The target was a C-type lectin domain-containing protein from the mallard, Anas platyrhynchos.

Target sequence: KERKKERKKERKKERKKERKKERKKERKKERKRSKLEYEHWRELKCCPEGWRPFQESCYYFSDDQMPWDKSQQNCSRMGSQLVVINTKAEQDFLYKEIGRQMKYKQHNINIYIGLRAQEVGQWHWADQTPYNVTAAFWRRGEPSDDPNELCVVISYQKDVFRNWNDVPCRIPSYRICENAAETL

Starting minibinder sequence: MLFRALRAKVRIKGDELIIIFKLGGREYELTASLKDYRPRTEEELASFVRRVLDREADRGRLIR

Folding the sequences together gives this model.
């Protein structure tokens, strides 16, 4: 009877110790996670205010419209240039982001990019990146042979991914400026 | 105002935000207080960090 009572006391004491040990372990884990969060360095990509990040660049989507030359000049004043689209991933990002912009909710939005020609068919990017026809996203049937249409817009329509169109450079359009990231 | 995409390393210790970044080949360390405004998302934190950096650049405290 006395030995039975002593064993029951011992088991209760041991279970209490085990629970205390487990709670101490859990509090230690929680403190360790909290400490790591405060002491953990995080890397951030910081674009200028109002600009959108993608990969190594920051992008500005204008609220106003102007001809191509004024558009490029405006981008330059912000330390940037009209957007240069080199990859499908970049085109996809721009397509999706244009669709999110509240100011672009009307039909047939035109947005200048950094592609233009001096003569029909001689396309050049604003940053002198070589033009690559296989990395271009022209609308079906574009570019035209029209010698008066030497600048390029994204002619945005919902569900139309290949949306580049040549237009006269004097046409007022929105613009996308790109600030390419410097390597660290 | 800095118009470049910048990478920064950040750490939060209490109400203190520590920011380390490189600009023009130089490494800078700045601190900012979170007592009046505490970012709740990574996007808010990145925007806040950017505003701190732009303020310091406007004050001429960053060497290019």
């Amino acid at each position: 009877k006395e030995r039975k009572k002593e064993r029951k006391k011992e088991r209760k004491k041991e279970r209490k110790k085990e629970r205390k040990k487990e709670r101490k372990k859990e509090r230690k884990k929680e403190r360790k996670r909290s400490k790591l969060e405060y002491e953990h360095w995080r890397e951030l990509k910081c674009c200028p205010e109002g600009w959108r990040p993608f990969q190594e660049s920051c992008y500005y989507f204008s609220d106003d419209q102007m001809p191509w030359d004024k558009s490029q000049q405006n981008c330059s004043r912000m330390g940037s240039q009209l957007v240069v689209i080199n990859t499908k991933a970049e085109q996809d990002f721009l397509y999706k982001e244009i669709g999110r912009q509240m100011k672009y909710k009307q039909h047939n939005i035109n947005i200048y990019i950094g592609l233009r020609a001096q003569e029909v068919g001689q396309w050049h990017w604003a940053d002198q990146t070589p033009y690559n026809v296989t990395a271009a996203f022209w609308r079906r049937g574009e570019p035209s042979d029209d010698p008066n249409e030497l600048c390029v817009v994204i002619s945005y329509q919902k569900d139309v991914f290949r949306n580049w169109n040549d237009v006269p450079c004097r046409i007022p359009s929105y613009r996308i400026c790109e600030n390419a990231a410097e390597t660290l | 105002m800095l118009f470049r995409a910048l990478r920064a390393k950040v750490r939060i210790k209490g109400d203190e935000l520590i920011i380390i970044f490189k600009l023009g080949g130089r490494e800078y360390e700045l601190t900012a207080s979170l007592k009046d405004y505490r970012p709740r998302t990574e996007e808010e934190l990145a925007s806040f960090v950017r505003r701190v950096l732009d303020r310091e650049a406007d004050r001429g405290r960053l060497i290019r």

All structures and binding outcomes described here were computed, not measured.

The first mutant had asparagine in place of Ala8 and leucine in place of Ile20. Ala8, on the binder's first strand, had shared a backbone hydrogen bond with target Leu44, while Ile20, on the second, lay against target Trp41. The pair amounted to a predicted downgrade to binding and was dropped. No reliable bound arrangement emerged. Asparagine suits strands poorly and leucine favors them less than isoleucine does, so either edit may have unsettled the sheet.

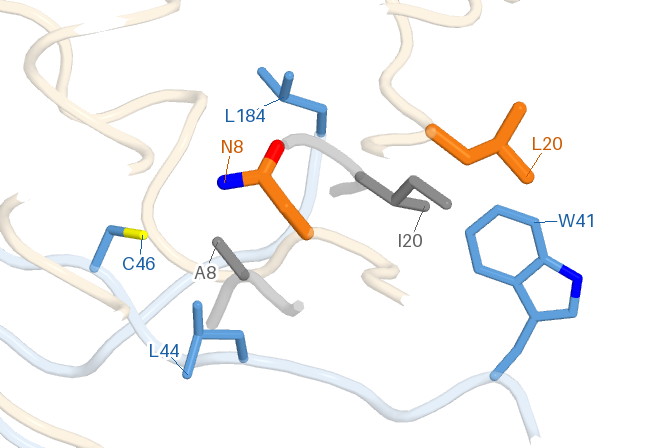
Asparagine in place of Ala8 and leucine in place of Ile20, with old side chains gray, new ones orange, and target residues, including Trp41 and Leu44, blue. Each close-up shows one of several predicted models, with close polar atoms joined by dashes; the text follows the consensus of the predictions, so the two can differ.

The second mutant had serine in place of Phe3 and lysine in place of Val49. Phe3, in the opening loop, had touched target Met78 and bonded through its backbone to target Asn179; Val49, on the helix, had touched target Cys46. The baseline, still the starting design, was predicted to be much the better binder. The mutant could not be placed with confidence, perhaps because two hydrophobic contacts had been handed to polar side chains.

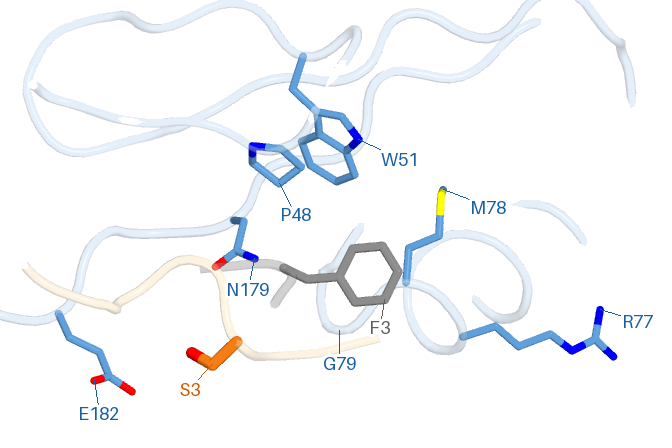
Serine in place of Phe3, overlaid on the baseline's pose near target Met78 and Asn179.

Next came lysine in place of Val10 and arginine in place of both Glu42 and Leu45. All three old residues had rested against target Leu44, and Val10 also paired with the backbone of target Arg42. Where these edits were made, predicted affinity fell steeply, and none was kept. The binding geometry became uncertain. Crowding three positive charges around a leucine was a plausible cause.

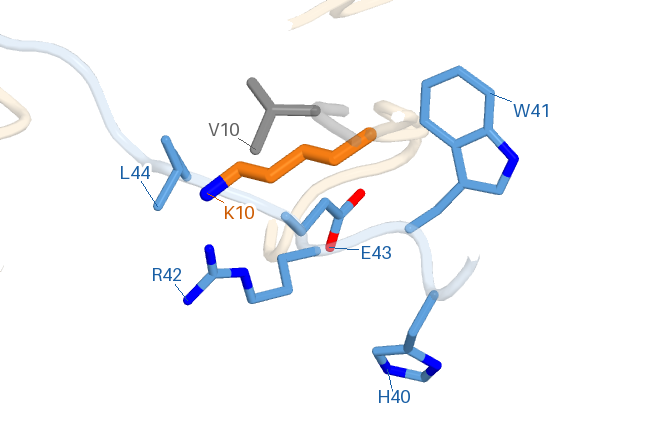
Lysine in place of Val10, overlaid on the baseline's pose near target Arg42 and Leu44.

Methionine in place of Arg50 was then examined. This helix arginine had lain along target Cys46, Cys47 and Pro48, hydrogen bonding to the Cys46 backbone. Predicted binding was enhanced, and the mutant became the baseline. Met50 touched both cysteines, whose nonpolar surface probably suited an uncharged chain. Elsewhere, binder Ala5 met target Asn179 and the backbones of binder Gly24 and Gly25 bonded to target Glu182, although binder Glu43 lost its salt bridge to target Arg52.

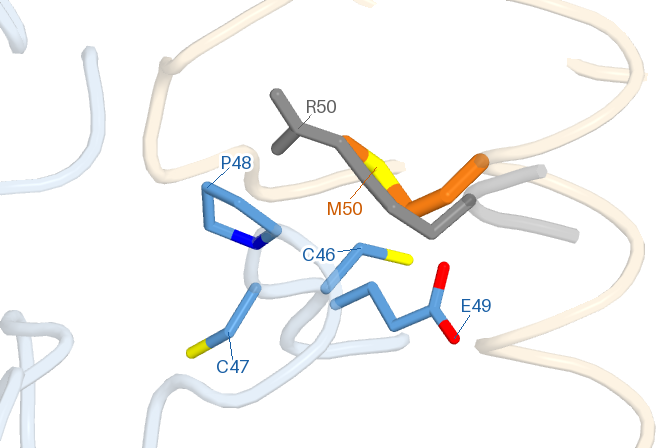
Methionine in place of Arg50, beside target Cys46, Cys47 and Pro48.

The fifth mutant had arginine in place of Lys13, a first-strand residue without lasting target contact. This form was predicted to grip the target about as tightly, so the baseline stood. Arg13 also stayed clear of the target, and the charge was unchanged.

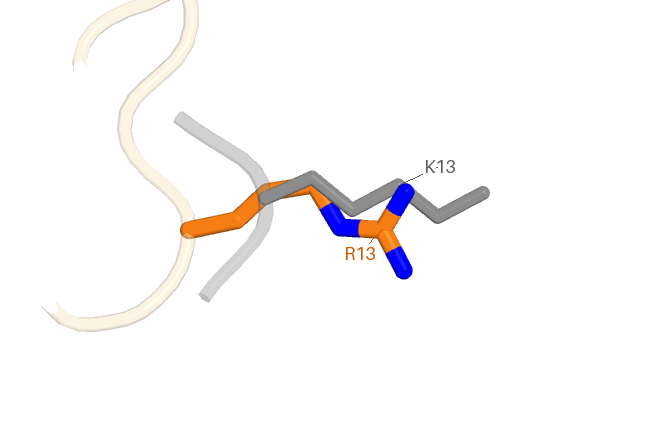
Arginine in place of Lys13, with no target residue near enough to draw.

On the same strand, glutamine in place of Arg11 accompanied glutamate in place of Ile12. Arg11 had touched target Glu39 and Trp41; Ile12 had touched target Tyr38 and paired with its backbone. Applied to the baseline, the edits were roughly neutral for computed binding and were not kept. Gln11 retained only Trp41, and Glu12 disengaged, suggesting that the contacts with Tyr38 and Glu39 contributed little.

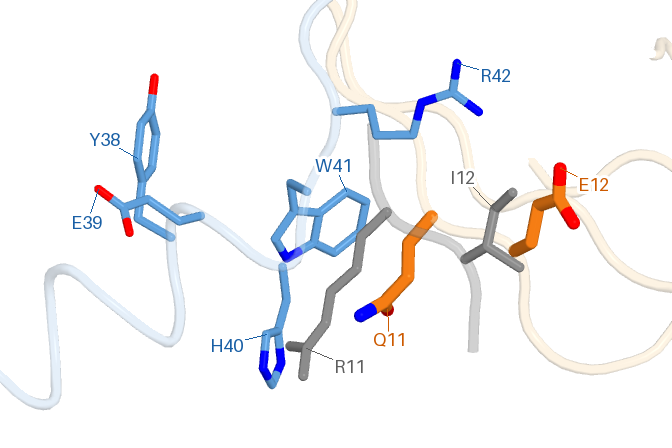
Glutamine in place of Arg11 and glutamate in place of Ile12, near target Tyr38, Glu39 and Trp41.

The seventh mutant combined lysine in place of Phe3, leucine in place of Val10 and lysine in place of Arg40. Phe3 had engaged target Met78 and Asn179, and Val10 target Arg42 and Leu44; Arg40, in a loop, had no regular partner. The set was a predicted downgrade and was discarded. Lys3 still reached Met78 but lost the Asn179 bond, while Leu10 kept its backbone pairing and Leu44 contact but no longer packed against Arg42. Both glycine bonds to target Glu182 vanished. Poorer packing at binder position 3 or 10 may have been responsible.

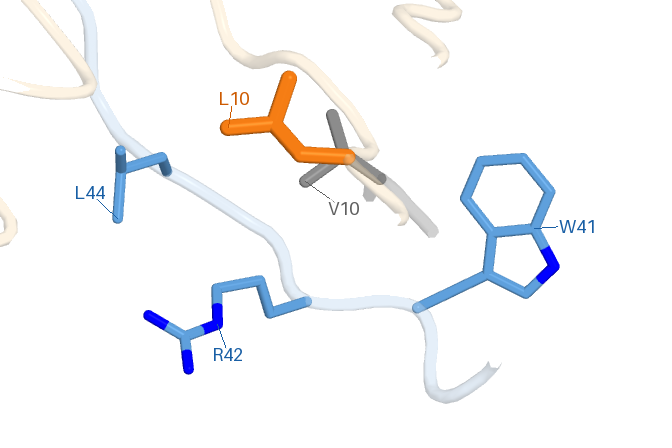
Leucine in place of Val10, near target Trp41, Arg42 and Leu44.

Phenylalanine in place of Arg4 was paired with proline in place of Leu6. Arg4, in the opening loop, had formed a salt bridge with target Glu182, and Leu6, on the first strand, a backbone bond with target Cys46. The baseline remained the better predicted binder. Both new residues merely grazed the target, the glycine bonds to Glu182 were lost, and binder Arg7 approached the like charge of target Lys45. Proline lacks an amide hydrogen, so it probably disrupted the strand pairing.

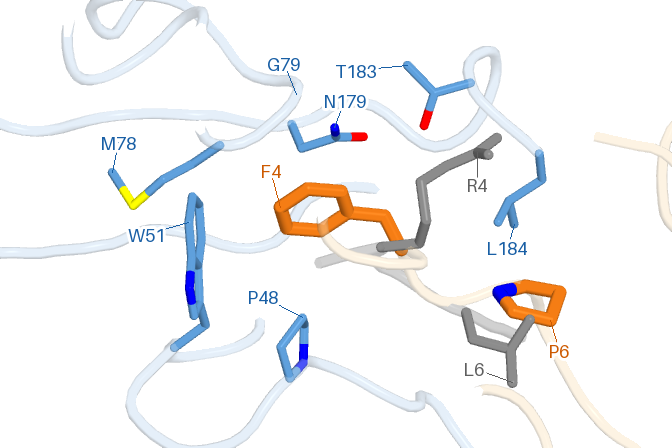
Phenylalanine in place of Arg4 and proline in place of Leu6, with target Pro48, Trp51 and Asn179.

The ninth mutant had serine in place of Lys22, which had reached from the second strand to target Leu184. With this edit, modelled affinity was roughly preserved, and the baseline stayed. Ser22 only brushed target Glu182 and Leu184, and binder Gly25 lost its Glu182 bond, while binder Arg7 gained contact with target Thr183. The long side chain appeared dispensable.

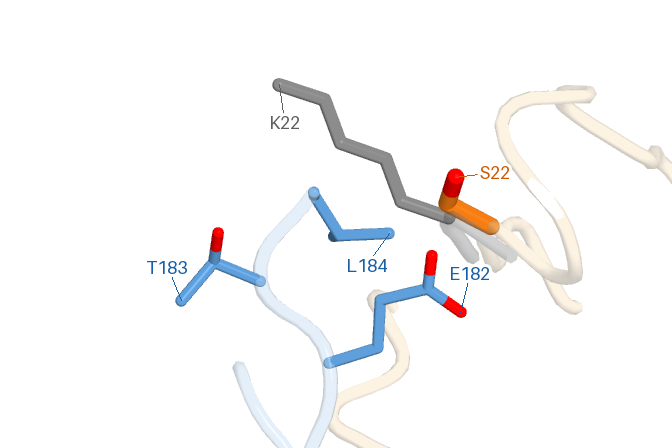
Serine in place of Lys22, near target Glu182, Thr183 and Leu184.

Phenylalanine in place of Arg4 was examined again, now with serine in place of Ala5. Arg4 had bridged to target Glu182, and Ala5 had nestled against target Cys58, Asn179 and Ala181. Predicted binding was essentially unaffected, and neither edit was adopted. The salt bridge and glycine bonds disappeared, but binder Ser5 and Arg7 paired with the Glu182 backbone, possibly compensating. This pointed to proline as the likelier liability in the earlier Phe4 mutant.

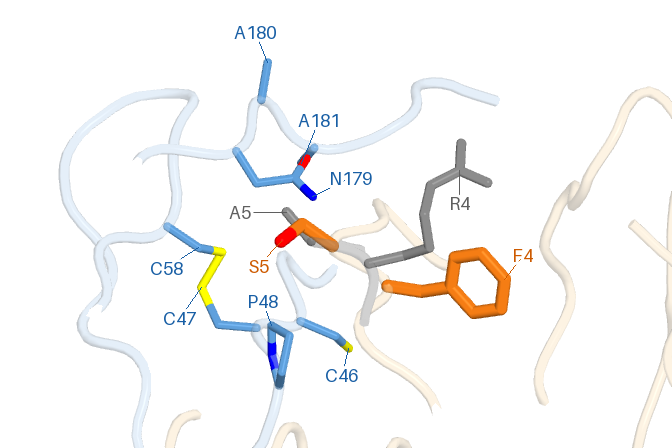
Serine in place of Ala5 and phenylalanine in place of Arg4, near target Pro48, Cys58 and Ala181.

The eleventh mutant had methionine in place of Arg40, the loop residue without a regular target partner. The methionine form was expected to hold the target about as tightly and was set aside. Met40 found no partner either, which probably explained the indifference.

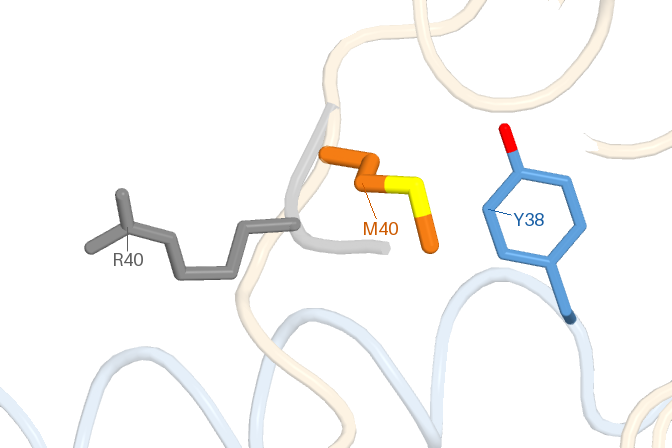
Methionine in place of Arg40, with target Tyr38.

Glycine in place of Arg4, the salt-bridge partner of target Glu182, was tried alone. Applied to the baseline, it was about neutral for predicted binding and was not retained. Gly4 only skimmed target Cys46, Pro48 and Asn179, and binder Gly24 and Gly25 released Glu182. Neither the salt bridge nor those bonds seemed essential in this baseline.

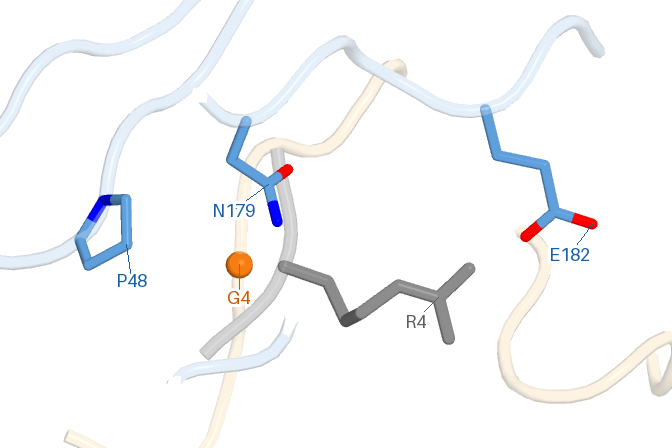
Glycine in place of Arg4, near target Pro48, Asn179 and Glu182.

The thirteenth mutant had serine in place of Arg7. From the first strand, that arginine had formed salt bridges with target Glu43 and Glu56 and touched target Ala181. The edit was a predicted upgrade to binding and joined the baseline. Ser7 hydrogen bonded to target Glu43, binder Leu6 settled against target Cys46, and binder Ile20 and Glu27 met target Leu184. The smaller side chain may have allowed a closer fit worth more than the salt bridges.

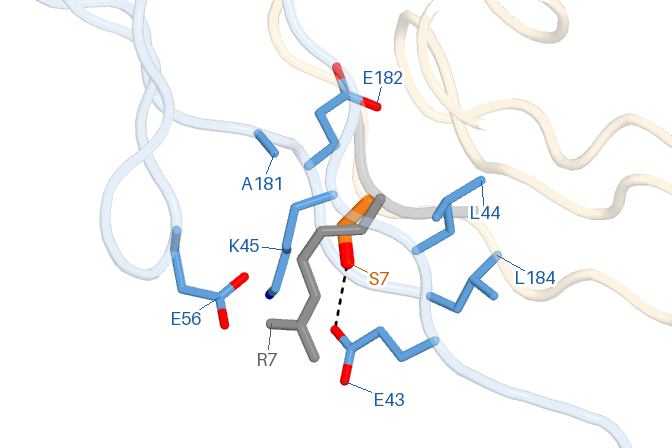
Serine in place of Arg7, near target Glu43, Glu56 and Leu184.

Isoleucine in place of Leu6 came with glutamate in place of Asp58. Leu6 had both touched target Cys46 and paired with its backbone; Asp58, on the helix, lay outside the interface. The mutant was predicted to outperform the baseline and replaced it. Ile6 kept the backbone bond without the packing, and Glu58 remained unengaged, so the contacts did not explain the gain. Isoleucine's preference for strands or glutamate's for helices might have steadied the fold.

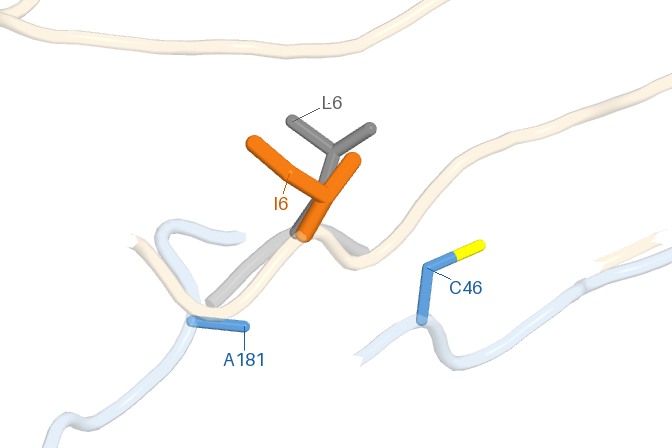
Isoleucine in place of Leu6, near target Cys46 and Ala181.

The fifteenth mutant had tyrosine in place of Phe3 and isoleucine in place of both Glu27 and Thr31 on the third strand. Phe3 had touched target Met78 and Glu27 target Leu184, whereas Thr31 had no persistent contact. Where these edits were made, predicted affinity climbed, and all three were carried forward. Each position kept the same partners, or lack of them. Ile27 plausibly matched Leu184 better than a carboxylate had, but no edit was tested separately.

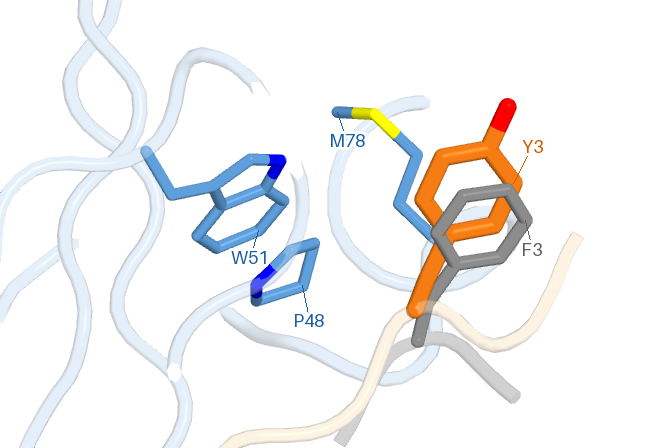
Tyrosine in place of Phe3, near target Pro48, Trp51 and Met78.

Tryptophan in place of Ile18, a second-strand neighbor of target Trp41, was examined next. Computed binding was largely unaffected, and isoleucine stayed. Trp18 leaned on the same residue, and binder Arg11 gained a hydrogen bond to the backbone of target Glu39. The site apparently accommodated extra bulk without rewarding it.

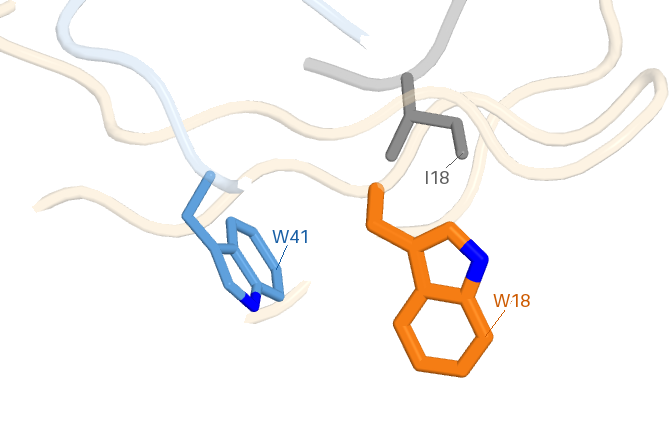
Tryptophan in place of Ile18, beside target Trp41.

The seventeenth mutant had lysine in place of Arg11, histidine in place of Ile12 and asparagine in place of Gly25. In this baseline, Arg11 touched target Trp41, Ile12 had no stable partner, and the Gly25 backbone bonded to target Glu182. This form was predicted to grip far less tightly and was rejected. Lys11 and His12 added contacts along target Glu37 to His40, but Asn25 lost the Glu182 bond. Binder Lys22 also left target Glu182 and Thr183, and binder Ala5 lost a backbone bond to target Asn179. The loop after the second strand may have needed glycine's conformational freedom.

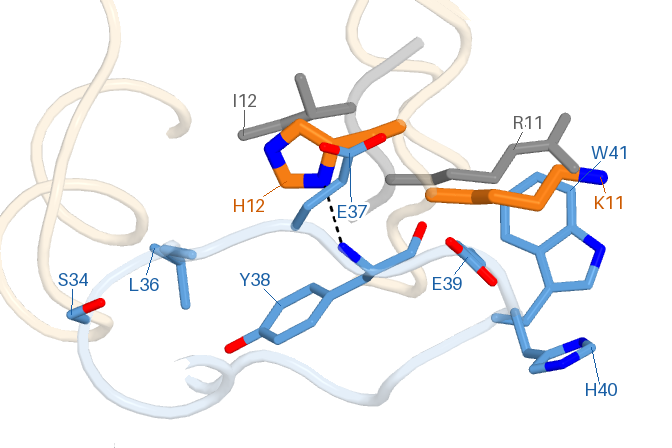
Lysine in place of Arg11 and histidine in place of Ile12, along target Glu37 to Trp41.

Another mutant combined methionine in place of Ile12, asparagine in place of Gly25 and lysine in place of the loop residue Arg38. Of the old residues, only Gly25 had consistently engaged the target, at Glu182. Applied to the baseline, the edits strongly disfavored predicted binding and were dropped. Met12 touched and paired with target Tyr38, and Lys38 stayed free, but the same losses recurred at binder positions 5, 22 and 25. As the edit shared with the preceding mutant, Asn25 was the likeliest cause, though it was never isolated.

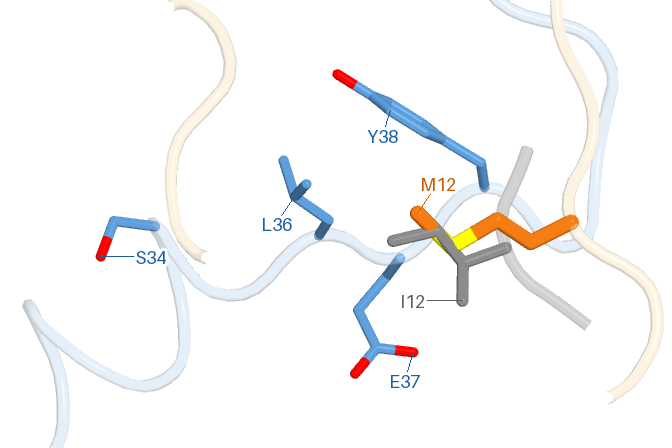
Methionine in place of Ile12, near target Glu37 and Tyr38.

The best design was therefore the fifteenth mutant, which carried Tyr3, Ile6, Ser7, Ile27, Ile31, Met50 and Glu58. It had a confidently modelled interface and was predicted to bind far better than the starting design.

Final sequence: MLYRAISAKVRIKGDELIIIFKLGGRIYELIASLKDYRPRTEEELASFVMRVLDREAERGRLIR

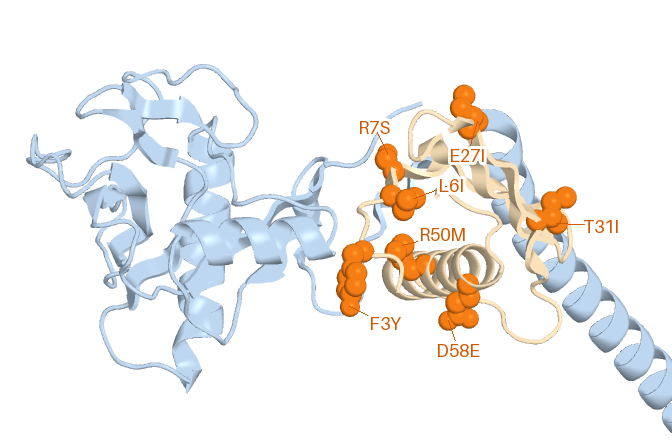
The whole final complex, with the target pale blue, the binder pale orange and side chains that differ from the start as orange spheres.

Taken together, the predictions favored a binder whose first strand paired, through positions 6, 8 and 10, with the backbone of target Cys46, Leu44 and Arg42. Isoleucine, alanine and valine served there. Nonpolar side chains flanked this pairing: binder Ile18 and Ile20 covered target Trp41, while binder Val10, Leu45, Ala46, Val49 and Met50 covered the patch formed by target Leu44, Cys46 and Cys47. The clearest preferences, each shown by a single edit, were methionine over arginine at binder position 50 and a small serine over arginine at position 7.

Toward the target's C terminus, the favored binder offered a small residue at position 5, glycine at 25, and isoleucines at 20 and 27 against target Leu184, with an aromatic ring at position 3 on target Met78. Binder positions 4, 13, 22 and 40 tolerated the single edits tried, and extra contacts from 11 and 12 brought no evident benefit. On the less certain evidence of combined edits, the predictions argued against proline or asparagine within the pairing strand, serine or lysine at position 3, positive charges aimed at target Leu44 and Cys46, and asparagine in place of Gly25.